Nanobody mutations against a bacterial NIPSNAP domain-containing protein

The starting design was a 120-residue nanobody set against a bacterial NIPSNAP domain-containing protein. All structures and binding outcomes here were computed, and none was measured.

Target sequence: MAFYELRKYKIRRGKMNDWLKLMEGEIIPFQVSRGMVITASFRGENDDSVYIWMRRFNSEKERERLYKAVYEHPQWVNEIAPRVGKLIHREKIEVQRVIPTKKSTTQ

Starting design: EVQLVESGGGLVQPGGSLTLSCAASGSINSTYIMAWYRQAPGKKRELVAEILGSKVLNYMDSVKGRFTISRDNAKNSVYLQMNSLRAEDTAVYYCAAFSPSITGNNHAHWGQGTLVTVSS

Numbering runs sequentially along each chain, with no antibody scheme. Much of the binder gathered around the target's loop residues R90 and E91. Target R90 formed a salt bridge with binder E50 and lay against binder I33 and F98, while target E91 hydrogen-bonded to binder Y37 and met binder F98 and W110. Binder H107 hydrogen-bonded to the target's R90 backbone and rested on its I93.

In CDR2, L52, K55, L57 and N58 followed the target's helical surface from V77 to K86. T31 in CDR1 touched target E72. In CDR3, P100 sat against target Y67 and Y71, and I102 against target V95. This design was the first lead.

The predicted binding outcome for I33L+E50R+N58P+S101F, relative to the start, was a large loss. The binder could not be placed reliably, so its new contacts were unknown. E50R put a positive charge where an acid had paired with target R90, making repulsion plausible, although no mutation could be singled out.

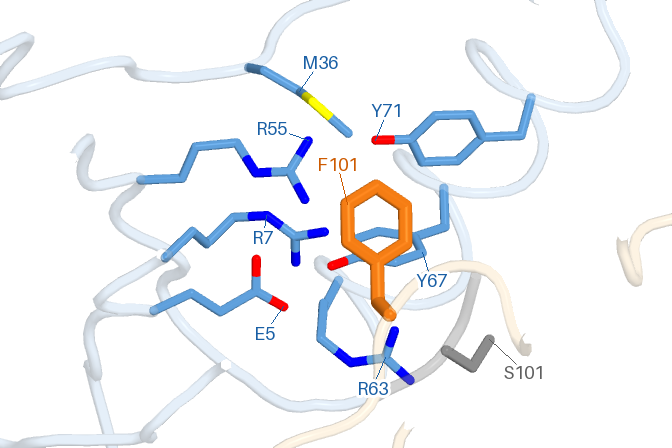
S101F, with the variant laid onto the earlier pose near target R63, Y67 and Y71; the old side chain is gray, the new one orange and target residues blue. In every panel, a dashed line is a polar contact in that particular model; the description keeps to bonds found in a majority of the models.

Next I33L was examined alone, and predicted binding was essentially unaffected. Leucine lay against target R90 as isoleucine had, suggesting that either shape could cover the arginine's hydrocarbon stem. The start remained the current lead.

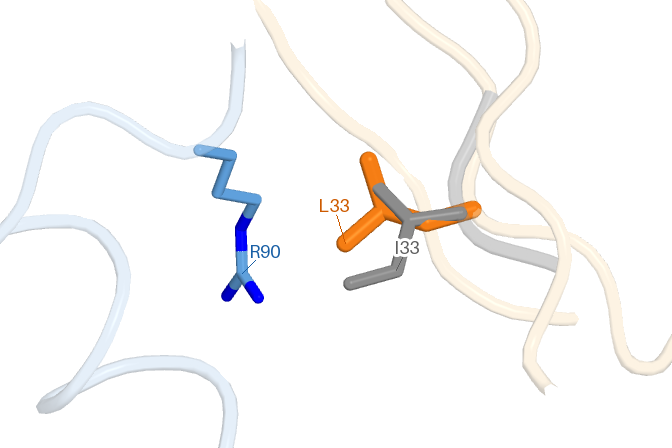
I33L beside target R90.

In the K55T variant, modelled binding was about as strong as in the current lead. Lysine had rested on target V77 and N78, which the shorter threonine only grazed, so that contact apparently contributed little. The mutation was not kept.

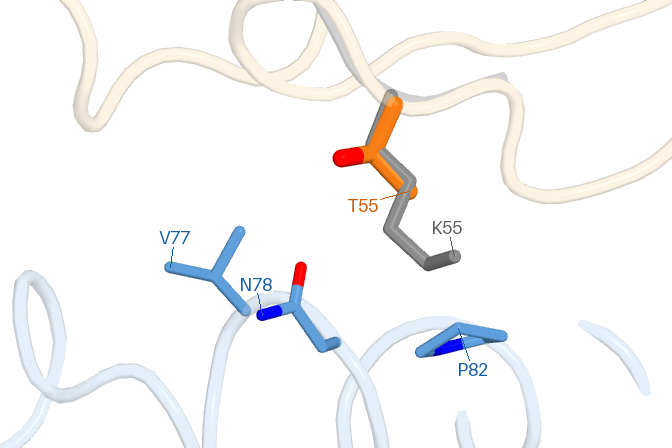
K55T with target V77, N78 and P82.

As for G104Y, it was predicted to bind much like the current lead. Despite its size, tyrosine at this CDR3 position merely brushed target V95, as glycine had. Binder P100 lost contact with target Y71 at no evident cost, and the lead stayed unchanged.

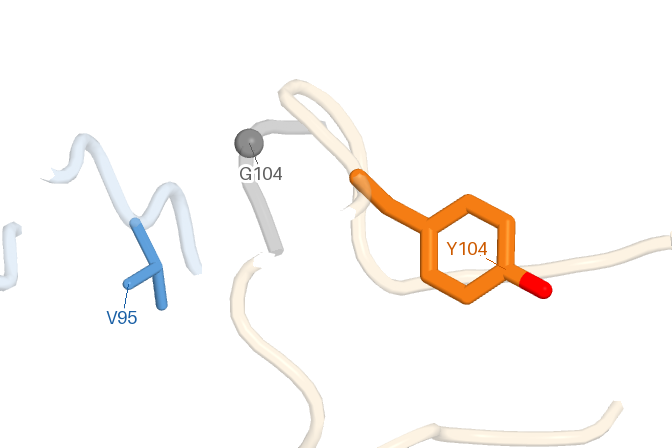
G104Y near target V95.

The binder with I102K+T103S+H107F was expected to bind more avidly than the current lead. In CDR3, K102 gave up isoleucine's contact with target V95, and S103 only skimmed target V95 and R97. F107 stayed on target I93 without histidine's hydrogen bond to the target's R90 backbone, and binder P100 left target Y71. Phenylalanine may have suited the nonpolar isoleucine better, but the contacts did not clearly explain the gain. All three mutations were carried forward.

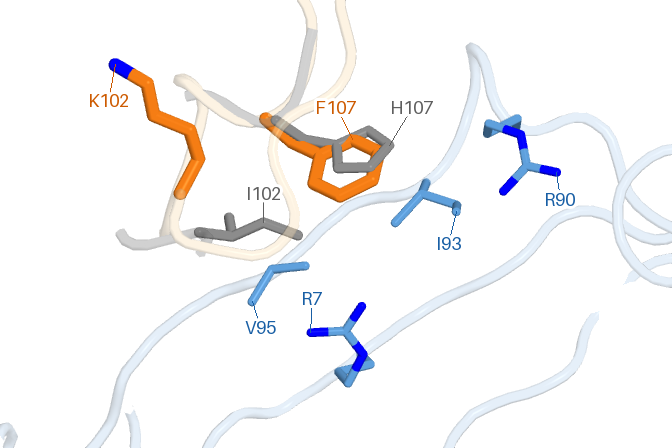
I102K and H107F with target R7, R90, I93 and V95.

The I33E+P100L+S101D variant was predicted to bind about as well as the current lead. E33 added a salt bridge to that position's contact with target R90. L100 met target V95 and R97, whereas proline had met Y67, and D101 found no lasting partner. Binder T31 and F107 also reached target K68 and V95, respectively. The cost of drawing an acid out of water may have offset these additions. The design was set aside.

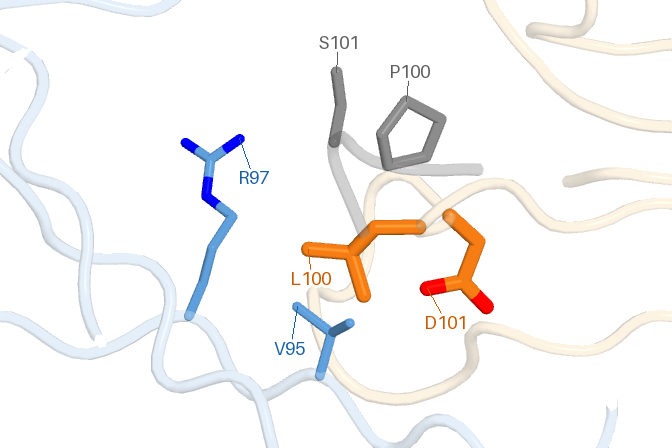
P100L and S101D near target V95 and R97, with the old binder laid onto the new pose.

For L52F+S103Y+N105W+F107W, the computed binding outcome against the current lead was a loss. F52 kept target V77 and added Y71, Y103 lay against target V95 and hydrogen-bonded to R97, and W107 kept target I93 while restoring the bond to the R90 backbone. W105 had no stable partner. These richer contacts did not account for the result, and the mutations were dropped.

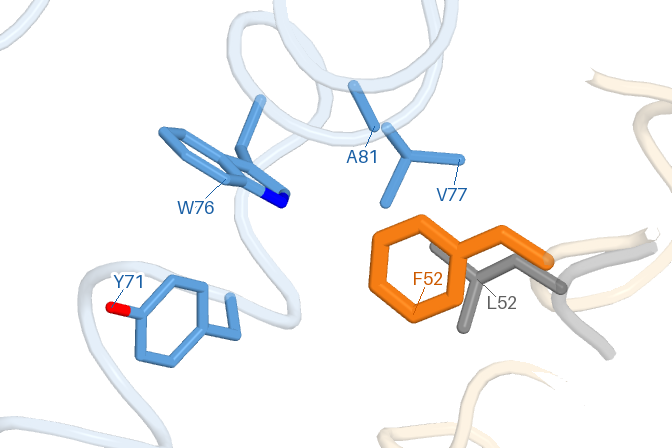
L52F among target Y71, W76, V77 and A81.

When S103P was examined, predicted binding was diminished. Proline sat more firmly against target R97 than serine had, but binder P100 came away from target Y67. Proline restricts the backbone and may have bent CDR3 unfavorably. Serine was retained.

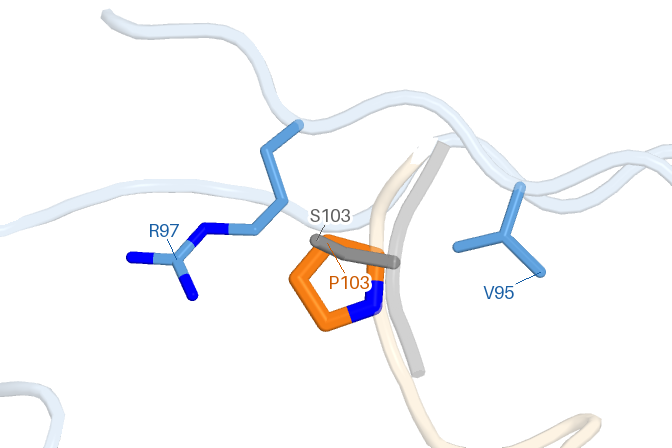
S103P with target V95 and R97.

In the T31I variant, modelled binding was stronger than in the current lead. Threonine had touched target E72, whereas isoleucine made no persistent contact. Its CDR1 neighbor Y32, however, now lay against target Y71 and hydrogen-bonded to target W76. The benefit therefore seemed indirect, perhaps arising from how the loop settled. T31I joined the current lead, in which binder K102 also touched target E60 and made a backbone hydrogen bond with target R97.

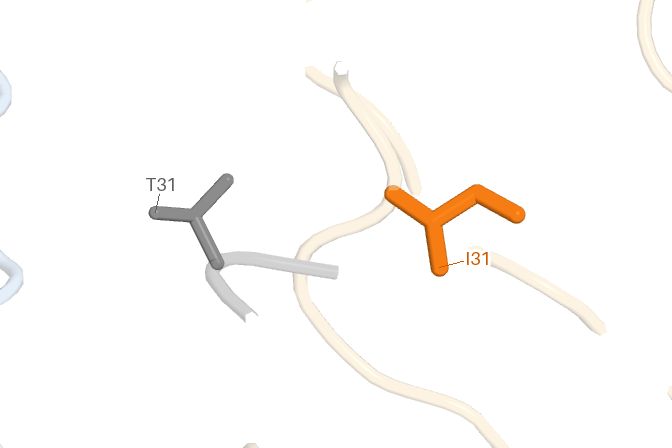
T31I, with the old binder laid onto the new pose and no target residue close enough to draw.

As for Y32I+I33E+E50Y+N58D, it was predicted to bind far more loosely than the current lead. I32 lost target Y71 and W76, and D58 lost both target K86 and asparagine's hydrogen bond to the target's P82 backbone. The salt bridge with target R90 passed to binder E33, while Y50 hydrogen-bonded to the same arginine. The pose shifted, bringing new CDR3 contacts with target V95 and E91, but these apparently could not replace the hold on the helices. The design was dropped.

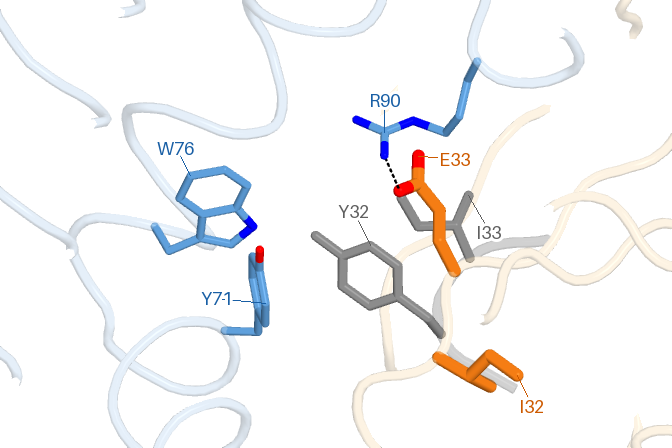
Y32I and I33E with target Y71, W76 and R90.

The binder with N58H+K102D+F107N was expected to bind far less avidly than the current lead. H58 let go of target P82 and K86, and D102 lost target E60 and R97, possibly repelled by the glutamate. N107 still met target I93, though with a smaller, polar side chain. In CDR1, S30 and I31 engaged the target while Y32 disengaged. Any of these changes could have contributed, and none was kept.

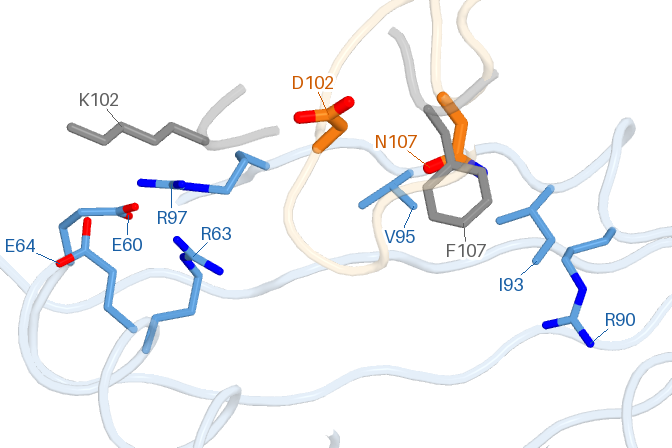
F107N and K102D with target E60, R90, I93, V95 and R97.

The S101F variant was predicted to bind far worse than the current lead. Serine had made no lasting contact, whereas F101 lay against target Y67 and K68 and made a backbone hydrogen bond with target R63. Binder I31 and G104 gained contacts too, but binder Y32 lost target Y71 and W76. The bulky ring may have crowded CDR1 out of its favored position. Serine stayed.

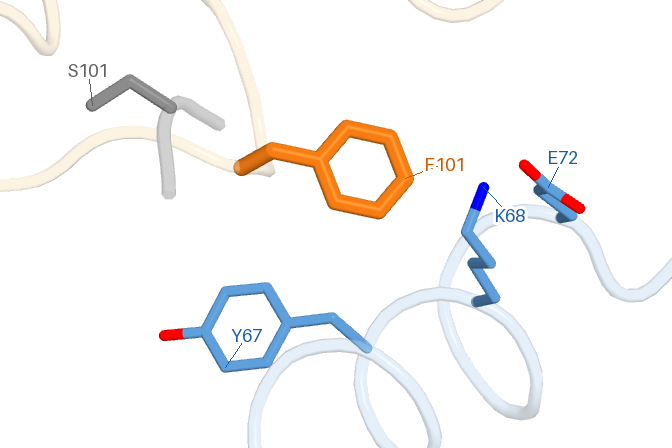
S101F near target Y67, K68 and E72, with the old binder laid onto the new pose.

Compared with the current lead, the predicted binding outcome for F98T+P100Y+N105R was a large loss. T98 no longer reached target R90 and E91, and binder F107 came off target I93. Y100 kept target Y67, and R105 remained at the fringe of target V95. Removing the aromatic cover over the target's loop seemed the likeliest cause, though F98T was not tested alone. The lead was unchanged.

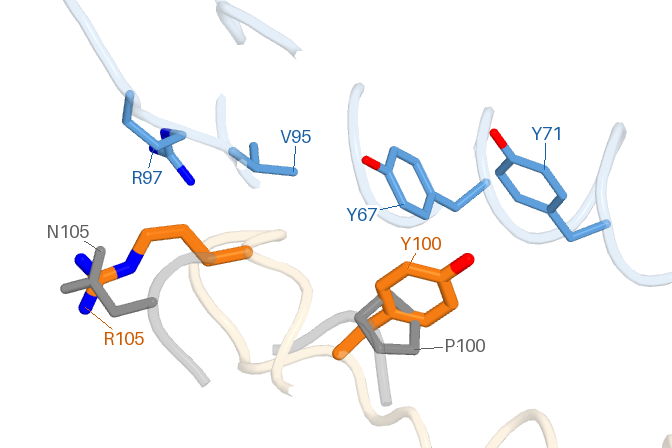
N105R and P100Y near target Y67, Y71, V95 and R97, with the old binder laid onto the new pose.

K102E was then examined, and it diminished predicted binding. Lysine's contacts with target E60 and R97 gave way to a glancing touch on target V95, and binder Y32 again lost its partners. A negative charge probably suited the neighborhood of target E60 poorly, consistent with the earlier design containing K102D. Lysine was retained.

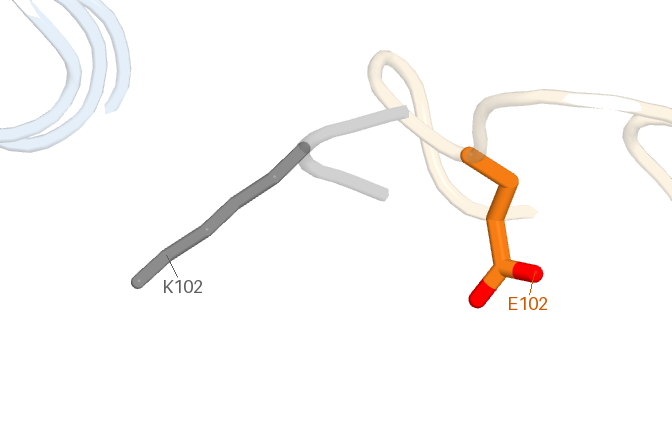
K102E, with the old binder laid onto the new pose and no target residue within drawing distance.

In the P100N+K102L+S103M+F107S variant, modelled binding was weaker than in the current lead. N100 added target Y71 to Y67, but L102 lost target E60 and R97, M103 scarcely reached target R97, and S107 only grazed target I93 and E91. The binder shifted, with its S30 and I31 engaging in place of Y32. Losing the lysine and the phenyl ring may have loosened CDR3. The design was not kept.

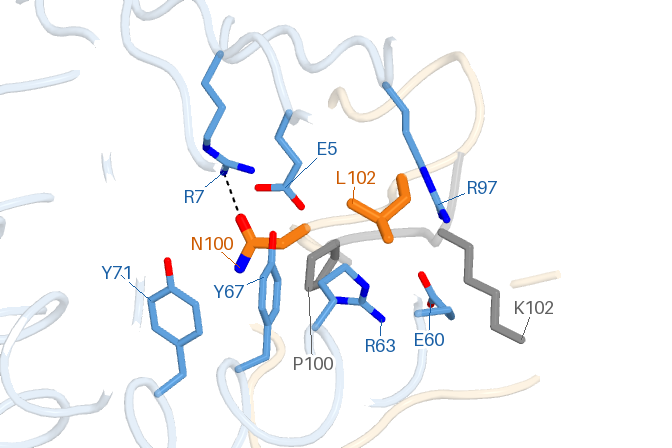
K102L and P100N with target E60, R63, Y67, Y71 and R97.

As for I33Y+L52M+L57V+K102W, it was predicted to bind far more loosely than the current lead. M52 and V57 preserved the leucines' contacts, and Y33 stayed on target R90 while hydrogen-bonding to target W76, a bond that binder Y32 lost. W102 found no stable partner. Binder N58 left target K86, and binder K64 came near that lysine, pairing like charges. The harm may have been spread over several sites, and the lead stood.

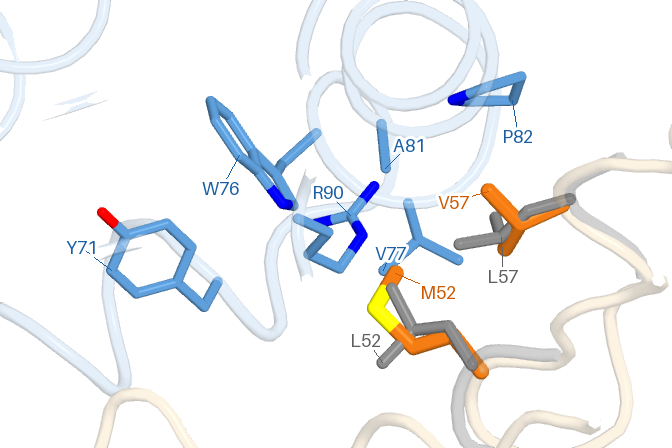
L57V and L52M with target W76, V77, A81 and P82.

The binder with Y32R+V56P+P100S+N105G was expected to bind more avidly than the current lead. R32 exchanged tyrosine's contacts with target Y71 and W76 for a salt bridge with target E72. S100 met target V95 instead of Y67, P56 in CDR2 made no lasting contact, and G105 only brushed target V95. Binder K55 and A108 gained contacts with target N78 and E91, respectively. The new charge pair was a plausible contributor, but so were changes in loop shape from the proline and glycine substitutions. All four mutations were carried forward.

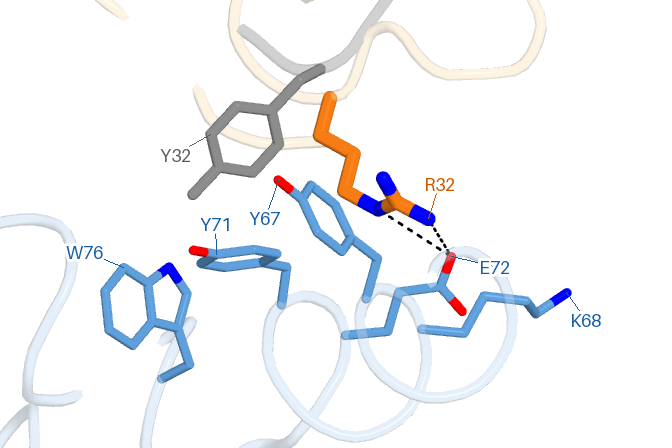
Y32R with target Y67, K68, Y71, E72 and W76.

The S30N variant was predicted to bind about as well as the current lead. Serine at this CDR1 position had no regular partner, and asparagine only just reached target R63, suggesting a peripheral site. The mutation was not adopted.

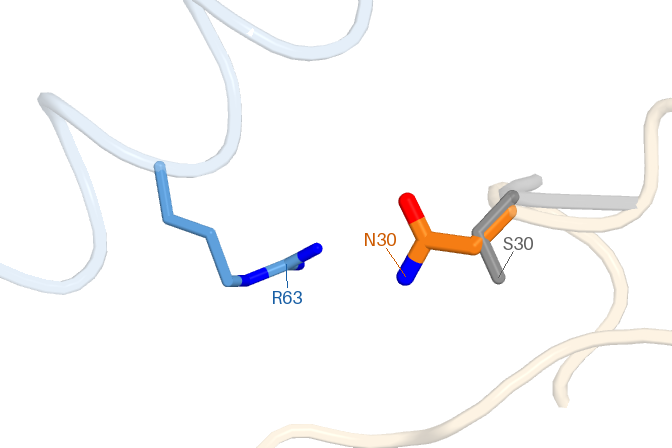
S30N near target R63.

The best design overall was T31I+Y32R+V56P+P100S+I102K+T103S+N105G+H107F. It was predicted to bind far better than the start, with a confidently modelled interface.

Final design: EVQLVESGGGLVQPGGSLTLSCAASGSINSIRIMAWYRQAPGKKRELVAEILGSKPLNYMDSVKGRFTISRDNAKNSVYLQMNSLRAEDTAVYYCAAFSSSKSGGNFAHWGQGTLVTVSS

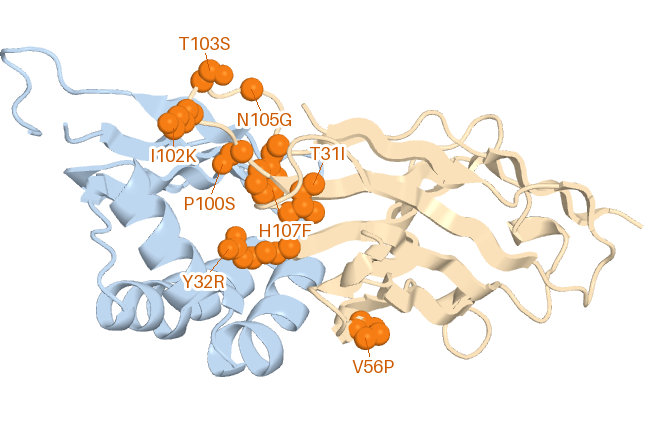
The whole final complex, with the target pale blue, the binder pale orange and side chains that differ from the start as orange spheres.

The predictions favored a binder that enclosed the target's R90 and E91, using an acid at binder position 50, an aliphatic residue at 33 and aromatics at 37, 98 and 110, with phenylalanine at 107 against target I93. Along the target's helices, they favored keeping binder L52 and L57 on the nonpolar V77, A81 and P82, and binder N58 within reach of the P82 backbone. Most of these preferences were inferred from retained contacts or grouped mutations.

Single mutations supported isoleucine over threonine at binder position 31, and lysine over glutamate at 102, near target E60. Binder position 32 was best served by a side chain that engaged the helical surface, whether tyrosine at target Y71 and W76 or, in the best design, arginine at target E72. The predictions disfavored phenylalanine at binder position 101, proline at 103 and an acid at 102, along with combinations that replaced binder E50, N58, F98 or F107. Extra contacts from bulkier side chains were no reliable route to stronger predicted binding.